Engineer: The target is an ENT domain-containing protein from Amniota, possibly just one domain of it: MPVVWPTLLDLSRDECKRILRKLELEAYAGVISALRAQGDLTKEKKDLLGELSKVLSISTERHRAEVRRAVNDERLTTIAHNIFQNKRTVCPEVSNFKRTRYYNPGKVQL

The starting design is a 70-residue minibinder: SREARKERAARELHDALARGASEAVLRRIARKYLGPDPSEIGRDLYALYRRRGIPAAVRMFMTFFDWYPQ

Modelled complex:
């Protein structure tokens, strides 16, 4: 029985490198968007992004660009709020420093 | 600590906006706390402040603080 070779496209090595890089960048962007839509950055998510950025060779500059895009995407904020942040009924925050804290900094879950 | 620095960043941004700070001031604050990156975050903060007010802008800043490497 002759060896059956897989069907290969007529792509140069340089074309393959460009396609691979595009896939890697799109995958990273998709993960950032999904994690942003889930809500706050947990330690688990931060660790995942650290490992993923190593595997996909994502620069700090690229990571910051993707974060900027995702944070400015109000759709992702809306998803996080409506699915995950609105799951419990709590009293309004009782602030001991309300004047400087009414804007609910990221470390305080209100 | 990182949490203390985050609180200082939030307070500094809030106080600047309460005083009617310009986009240029916000760019400086963003560079101070988020790193030497381009000051486009300051522009984003200013645009959101204009659209939705101080609490929204400060919340966005704190989110960037959490998501950007220090």
């Amino acid at each position: 029985m002759p060896v059956v070779w897989p069907t290969l496209l007529d792509l140069s090595r340089d074309e393959c490198k460009r396609i691979l890089r595009k896939l890697e960048l799109e995958a990273y962007a998709g993960v950032i968007s999904a994690l942003r839509a889930q809500g706050d950055l947990t330690k688990e998510k931060k660790d995942l992004l650290g490992e993923l950025s190593k595997v996909l060779s994502i620069s700090t500059e690229r990571h910051r660009a993707e974060v900027r895009r995702a944070v400015n995407d109000e759709r992702l904020t809306t998803i996080a709020h409506n699915i995950f942040q609105n799951k419990r009924t709590v009293c309004p925050e009782v602030s001991n420093f309300k004047r400087t804290r009414y804007y609910n900094p990221g470390k305080v879950q209100l | 600590s990182r949490e203390a620095r985050k609180e200082r960043a939030a307070r500094e941004l809030h106080d600047a906006l309460a005083r009617g700070a310009s986009e240029a001031v916000l760019r400086r604050i963003a560079r101070k706390y988020l790193g030497p990156d381009p000051s486009e975050i300051g522009r984003d903060l200013y645009a959101l402040y204009r659209r939705r007010g101080i609490p929204a802008a400060v919340r966005m800043f704190m989110t960037f603080f959490d998501w950007y490497p220090q």

How does it sit?

Analyst: All structures and outcomes here are computed predictions about the interface, not measurements. The binder's fourth helix supplies the hydrophobic core. Its Trp67 nestles among target Leu35, Arg36, Leu41, Leu49 and Val67, its Phe64 covers target Val67, Arg68 and Val71, and its Tyr68 lies against target Arg64 and Val67. The third helix supplies salt bridges, from Glu40 and Asp44 to target Arg68 and from Arg51 and Arg52 to target Glu74. This design is our first reference, the running best on which each variant is built.

Engineer: What happens on changing binder arginine 52 to lysine and methionine 60 to phenylalanine?

Analyst: That variant is predicted to bind far worse. Lys52 loses the salt bridge to target Glu74, while Phe60 keeps methionine's contact with target Val71 and adds Asn72. The binder shifts, and its Tyr68 loses a hydrogen bond to the backbone of target Arg64. The bulkier ring may be responsible, but this pair cannot establish that.

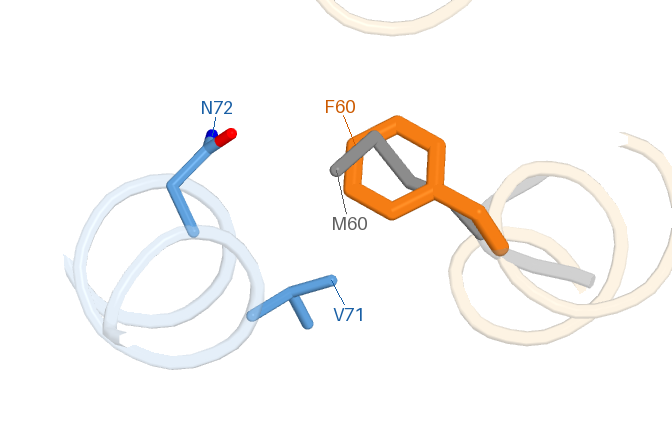
Binder methionine 60 to phenylalanine, with the old side chain gray, the new one orange, and target Val71 and Asn72 blue. Dashes in these pictures mark polar contacts in a single prediction; the text counts only contacts that most of the models share.

Engineer: And methionine 62 to arginine with tyrosine 68 to glutamate?

Analyst: The pair is predicted to be strongly deleterious. Binder position 62 has no stable contact either way. Glu68 forms a salt bridge with target Arg64 but gives up tyrosine's hydrogen bond and its packing against Arg64 and Val67. A charge pair may be poor compensation for the ring.

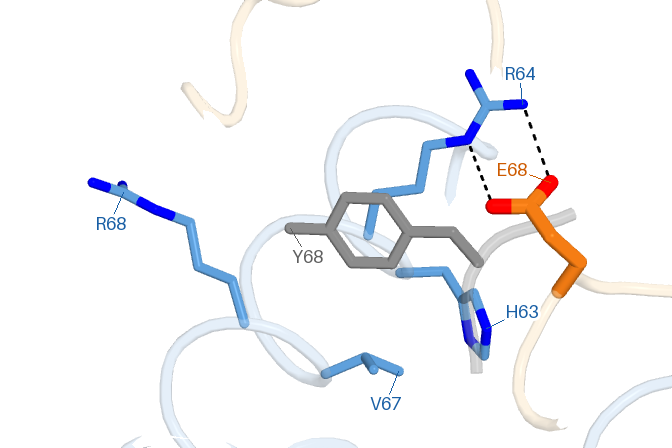
Binder tyrosine 68 to glutamate, beside target His63, Arg64, Val67 and Arg68.

Engineer: What about tyrosine 68 to asparagine alone?

Analyst: It is much less likely to bind, by the model. Asn68 hydrogen-bonds to target Arg64, but the ring's packing disappears, and binder Ile41 and Arg52 lose hold of target Arg68 and Glu74, respectively. A small polar group apparently cannot replace the broad aromatic surface.

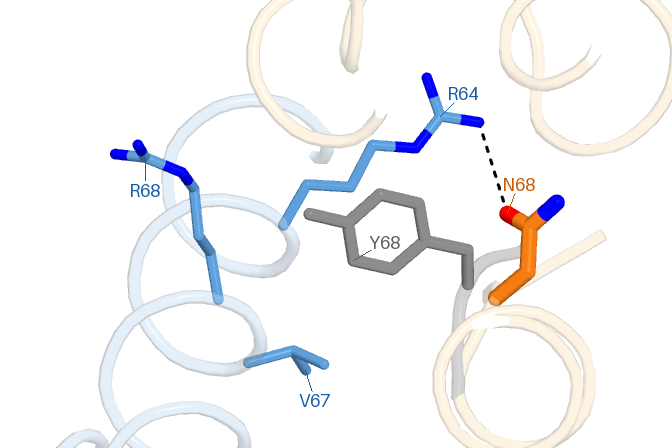
Binder tyrosine 68 to asparagine, with target Arg64, Val67 and Arg68.

Engineer: How about histidine 14 to leucine with tyrosine 68 to valine?

Analyst: These changes are predicted to destabilize the complex greatly. Leu14 drops histidine's contacts with target Tyr102 and Tyr103. Val68 still touches target Arg64 and Val67, but its side chain cannot hydrogen-bond, and the binder moves. Either loss could matter.

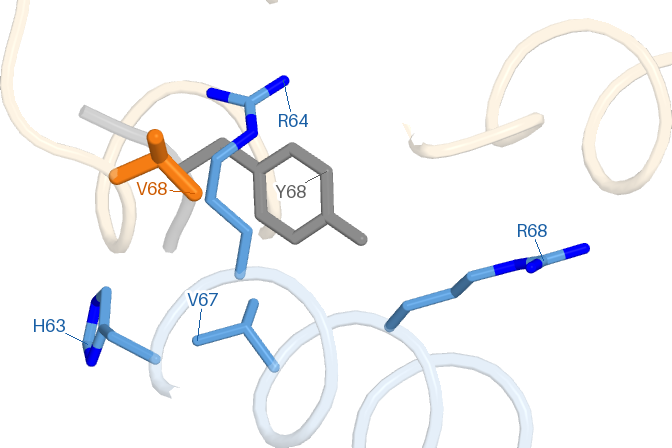
Binder tyrosine 68 to valine, near target His63, Arg64, Val67 and Arg68.

Engineer: What comes of tryptophan 67 to isoleucine and tyrosine 68 to aspartate?

Analyst: Predicted binding is far worse. The variant cannot be placed reliably, so its contacts are unknown. Removing both aromatic side chains plausibly strips away much of the hydrophobic anchor.

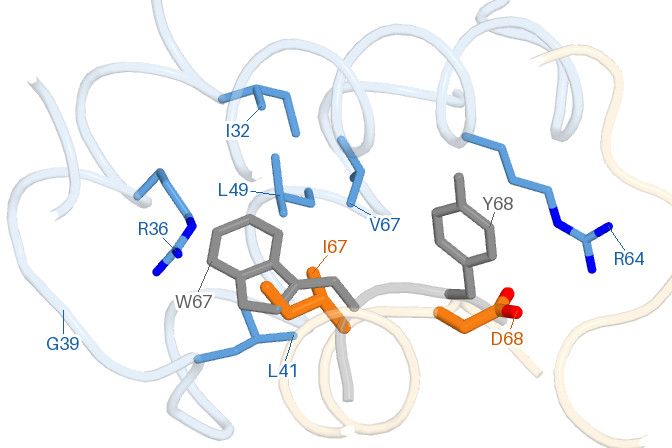
Binder tryptophan 67 to isoleucine and tyrosine 68 to aspartate, overlaid on the earlier design's pose near target Ile32, Arg36, Leu41, Leu49, Arg64 and Val67.

Engineer: And proline 38 to alanine with threonine 63 to isoleucine?

Analyst: This variant is predicted to bind better and becomes the reference. Binder position 38 has no lasting contact before or after. Ile63 keeps threonine's contact with target Val71 and also reaches Arg36, whose aliphatic stretch may suit a larger nonpolar neighbor. The binder resettles, bringing its Asp44 and Met60 against target Asn72 and its Val58 against target Tyr102, though its Tyr68 loses the hydrogen bond and some packing. Neither change can take sole credit.

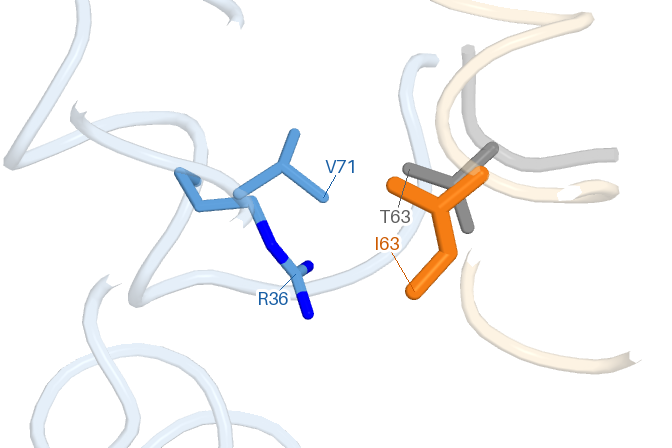
Binder threonine 63 to isoleucine, with target Arg36 and Val71.

Engineer: From there, what about isoleucine 63 to alanine and phenylalanine 64 to aspartate?

Analyst: By the model, binding becomes much less likely. No dependable pose emerges. The old side chains together covered target Arg36, Val67, Arg68 and Val71, and a methyl group and a carboxylate probably match that surface poorly.

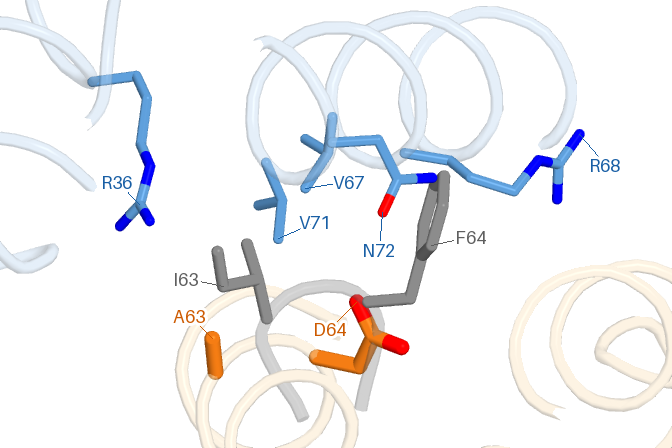
Binder phenylalanine 64 to aspartate and isoleucine 63 to alanine, with target Arg36, Val67, Arg68, Val71 and Asn72.

Engineer: What does arginine 52 to lysine do by itself?

Analyst: It is predicted to be beneficial, and is carried forward. Lys52 only grazes target Glu74, where arginine made a salt bridge, and binder Val58 slips off target Tyr102, so the contacts do not explain the gain. The result does cast suspicion on binder Phe60 in the earlier pairing, although the background differed.

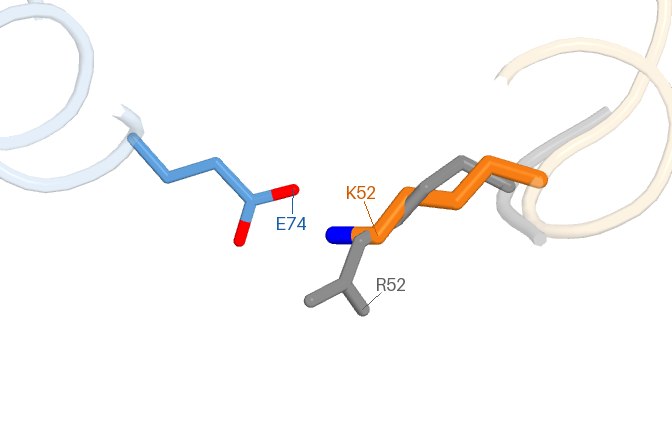
Binder arginine 52 to lysine, beside target Glu74.

Engineer: How do aspartate 44 to tryptophan and glutamine 70 to threonine fare?

Analyst: They are predicted to destabilize the complex severely. Trp44 rests on target Arg68 and Asn72 but forfeits aspartate's salt bridge to the former and hydrogen bond to the latter. Gln70 touched and hydrogen-bonded to target His63, whereas Thr70 merely brushes target Arg64. Added bulk seems not to repay those polar losses.

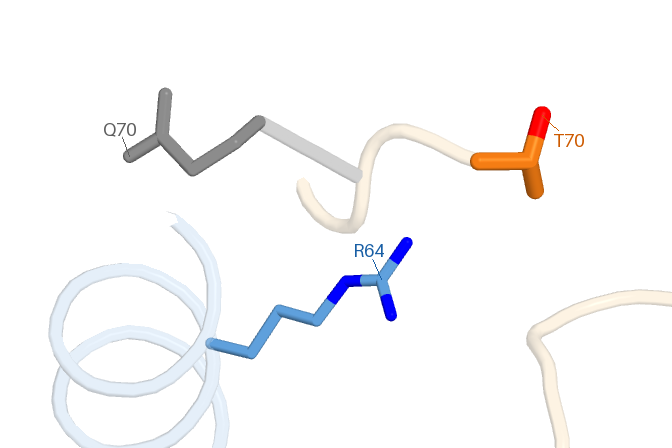
Binder glutamine 70 to threonine near target Arg64, with the old binder overlaid on the new pose.

Engineer: And arginine 59 to leucine with aspartate 66 to asparagine?

Analyst: That variant is predicted to bind worse. Leu59 finds target Val108 and Leu110, where arginine had no steady partner, and binder position 66 stays marginal. However, the binder shifts, its Ile41 leaving target Arg68 and its Trp67 losing a backbone hydrogen bond to target His63. The new hydrophobic contact may come at the core's expense.

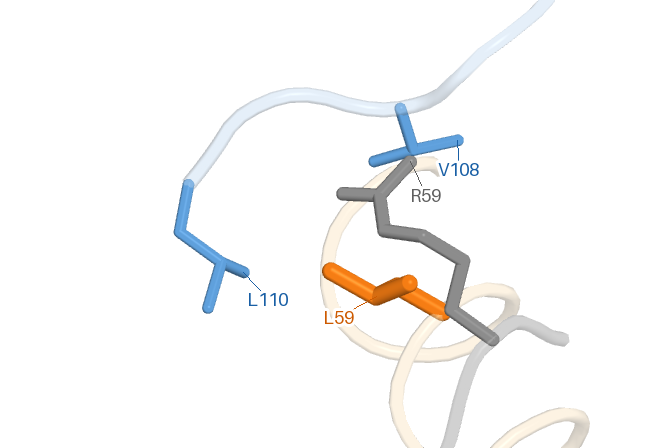
Binder arginine 59 to leucine, with target Val108 and Leu110.

Engineer: What about serine 39 to aspartate?

Analyst: The change is predicted to be deleterious. Neither side chain engages the target steadily, yet the pose moves and binder Asp37 stops packing against target Arg64, among other gains and losses. The contacts offer no clear cause.

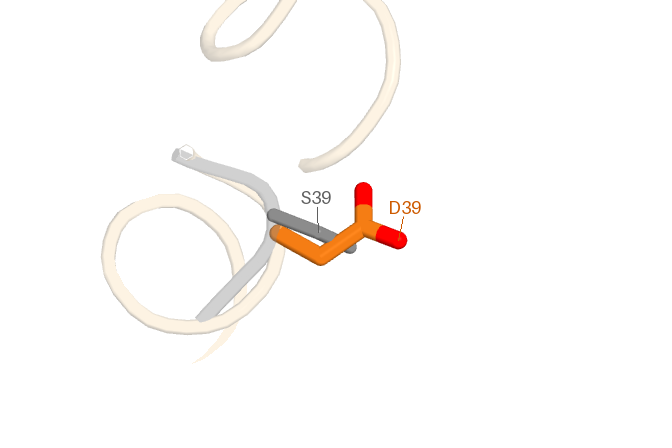
Binder serine 39 to aspartate, with no target residue near enough to draw.

Engineer: What follows from arginine 51 to glutamine and phenylalanine 64 to isoleucine?

Analyst: The design is far less likely to bind, by the model, and has no trustworthy placement. Neutral glutamine cannot keep the salt bridge to target Glu74, and isoleucine may not span target Val67, Arg68 and Val71 as the ring did. Their effects cannot be separated.

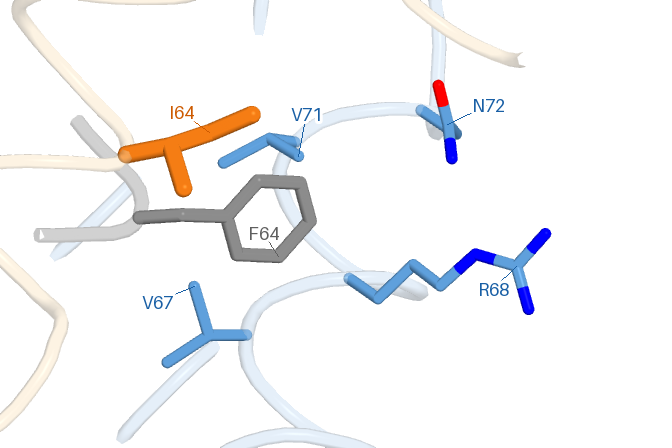
Binder phenylalanine 64 to isoleucine, with target Val67, Arg68, Val71 and Asn72.

Engineer: And glutamate 40 to proline with proline 69 to valine?

Analyst: Together they are predicted to destabilize the complex. Glu40 lay against target Arg68, which Pro40 scarcely reaches, and Val69 loses proline's faint contact with target His63. Proline lacks glutamate's length and charge and might also disturb the binder's third helix.

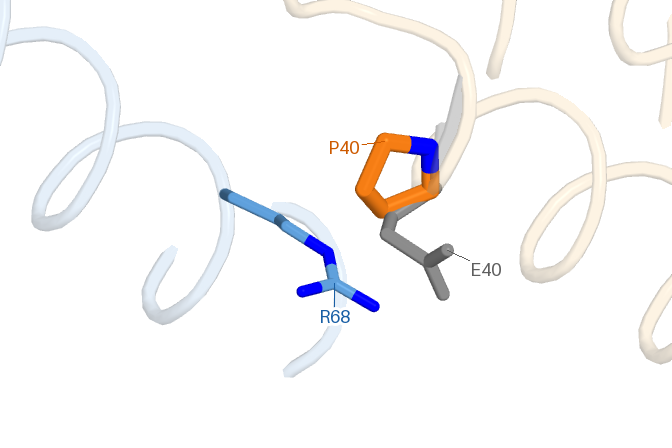
Binder glutamate 40 to proline near target Arg68, with the old binder superimposed on the new pose.

Engineer: How about arginine 2 to asparagine and proline 69 to aspartate?

Analyst: The pair is predicted to be roughly neutral, so the reference stays. Asn2 removes a positive charge near target Lys46, and Asp69 forms a salt bridge with target Arg64. Both look favorable, but binder Asp37 loses its packing on that arginine, perhaps offsetting them.

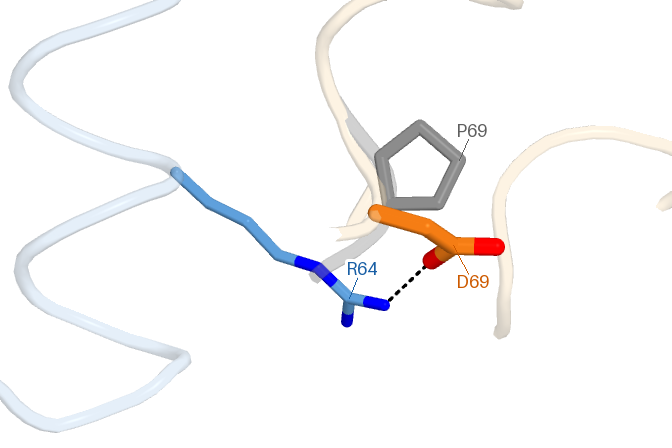
Binder proline 69 to aspartate, beside target Arg64.

Engineer: What about arginine 51 to tryptophan with lysine 52 to glutamate?

Analyst: This variant is predicted to bind much worse. Its pose is too uncertain to read. The changes remove the salt bridge to target Glu74 and put an acid where lysine skimmed it, plausibly turning attraction into repulsion.

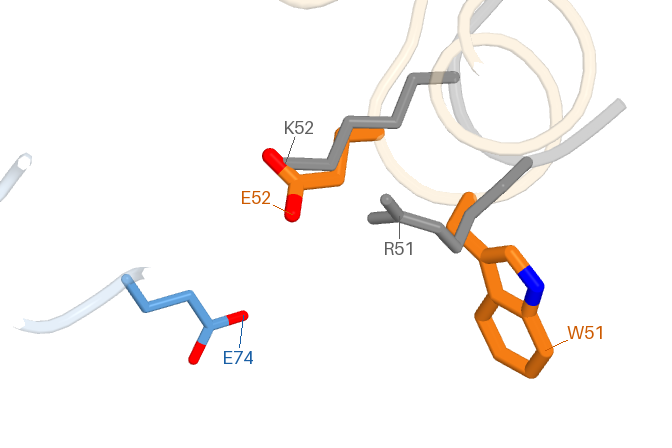
Binder lysine 52 to glutamate and arginine 51 to tryptophan, with target Glu74.

Engineer: And arginine 43 to glutamate with proline 69 to asparagine?

Analyst: These changes are predicted to stabilize the complex, and both enter the reference. Arg43 held a positive charge near target Arg68, which Glu43 removes without making a steady contact. Asn69 trades proline's slight touch on target His63 for a hydrogen bond to Arg64, although binder Asp37 loses its packing and salt bridge there as the pose shifts. Reduced repulsion, the new bond or both could account for the gain.

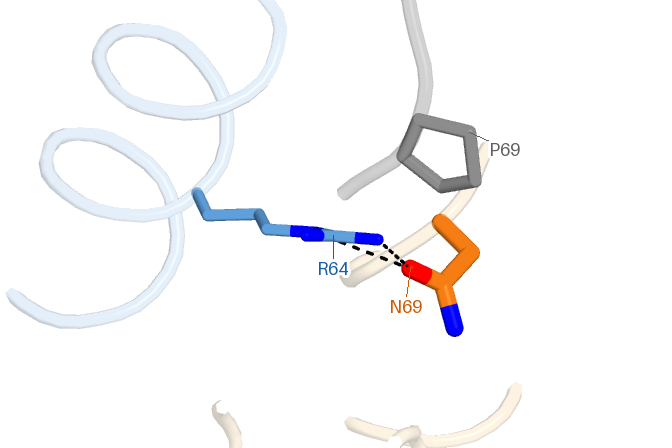
Binder proline 69 to asparagine, beside target Arg64.

Engineer: Which design is best overall?

Analyst: That latest reference, predicted to bind far better than the start: SREARKERAARELHDALARGASEAVLRRIARKYLGPDASEIGEDLYALYRRKGIPAAVRMFMIFFDWYNQ

It carries proline 38 to alanine, arginine 43 to glutamate, arginine 52 to lysine, threonine 63 to isoleucine and proline 69 to asparagine. Its interface is modelled with confidence.

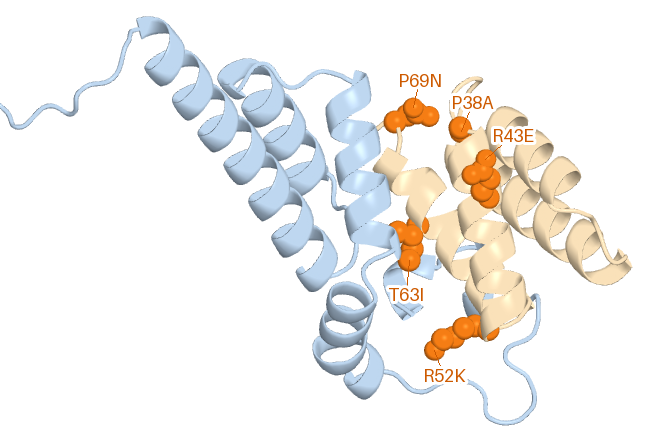
The whole final complex, with the target pale blue, the binder pale orange and side chains that differ from the start as orange spheres.

Engineer: So what does this target want from a binder?

Analyst: The predictions favor a hydrophobic, largely aromatic face on the fourth helix: Trp67 among target Leu35, Arg36, Leu41 and Val67, Phe64 over target Val67, Arg68 and Val71, and Ile63 against target Arg36 and Val71. Binder Tyr68, against target Arg64, has the most direct support, since it was replaced on its own.

Around that core, they favor complementary polar groups: acidic Glu40 and Asp44 for target Arg68, basic Arg51 for target Glu74, and a hydrogen-bonding residue such as Asn69 for target Arg64. Lysine is preferred to arginine at binder position 52, even without the salt bridge.

They disfavor shrinking or charging the binder's aromatics, losing its charged partners at positions 40, 44 and 51, and placing aspartate at 39. A bulky ring at 60 and a positive charge at 43 also look unfavorable. Much of this is inferred from paired changes, and a new contact is often not enough to improve predicted binding when existing ones are lost.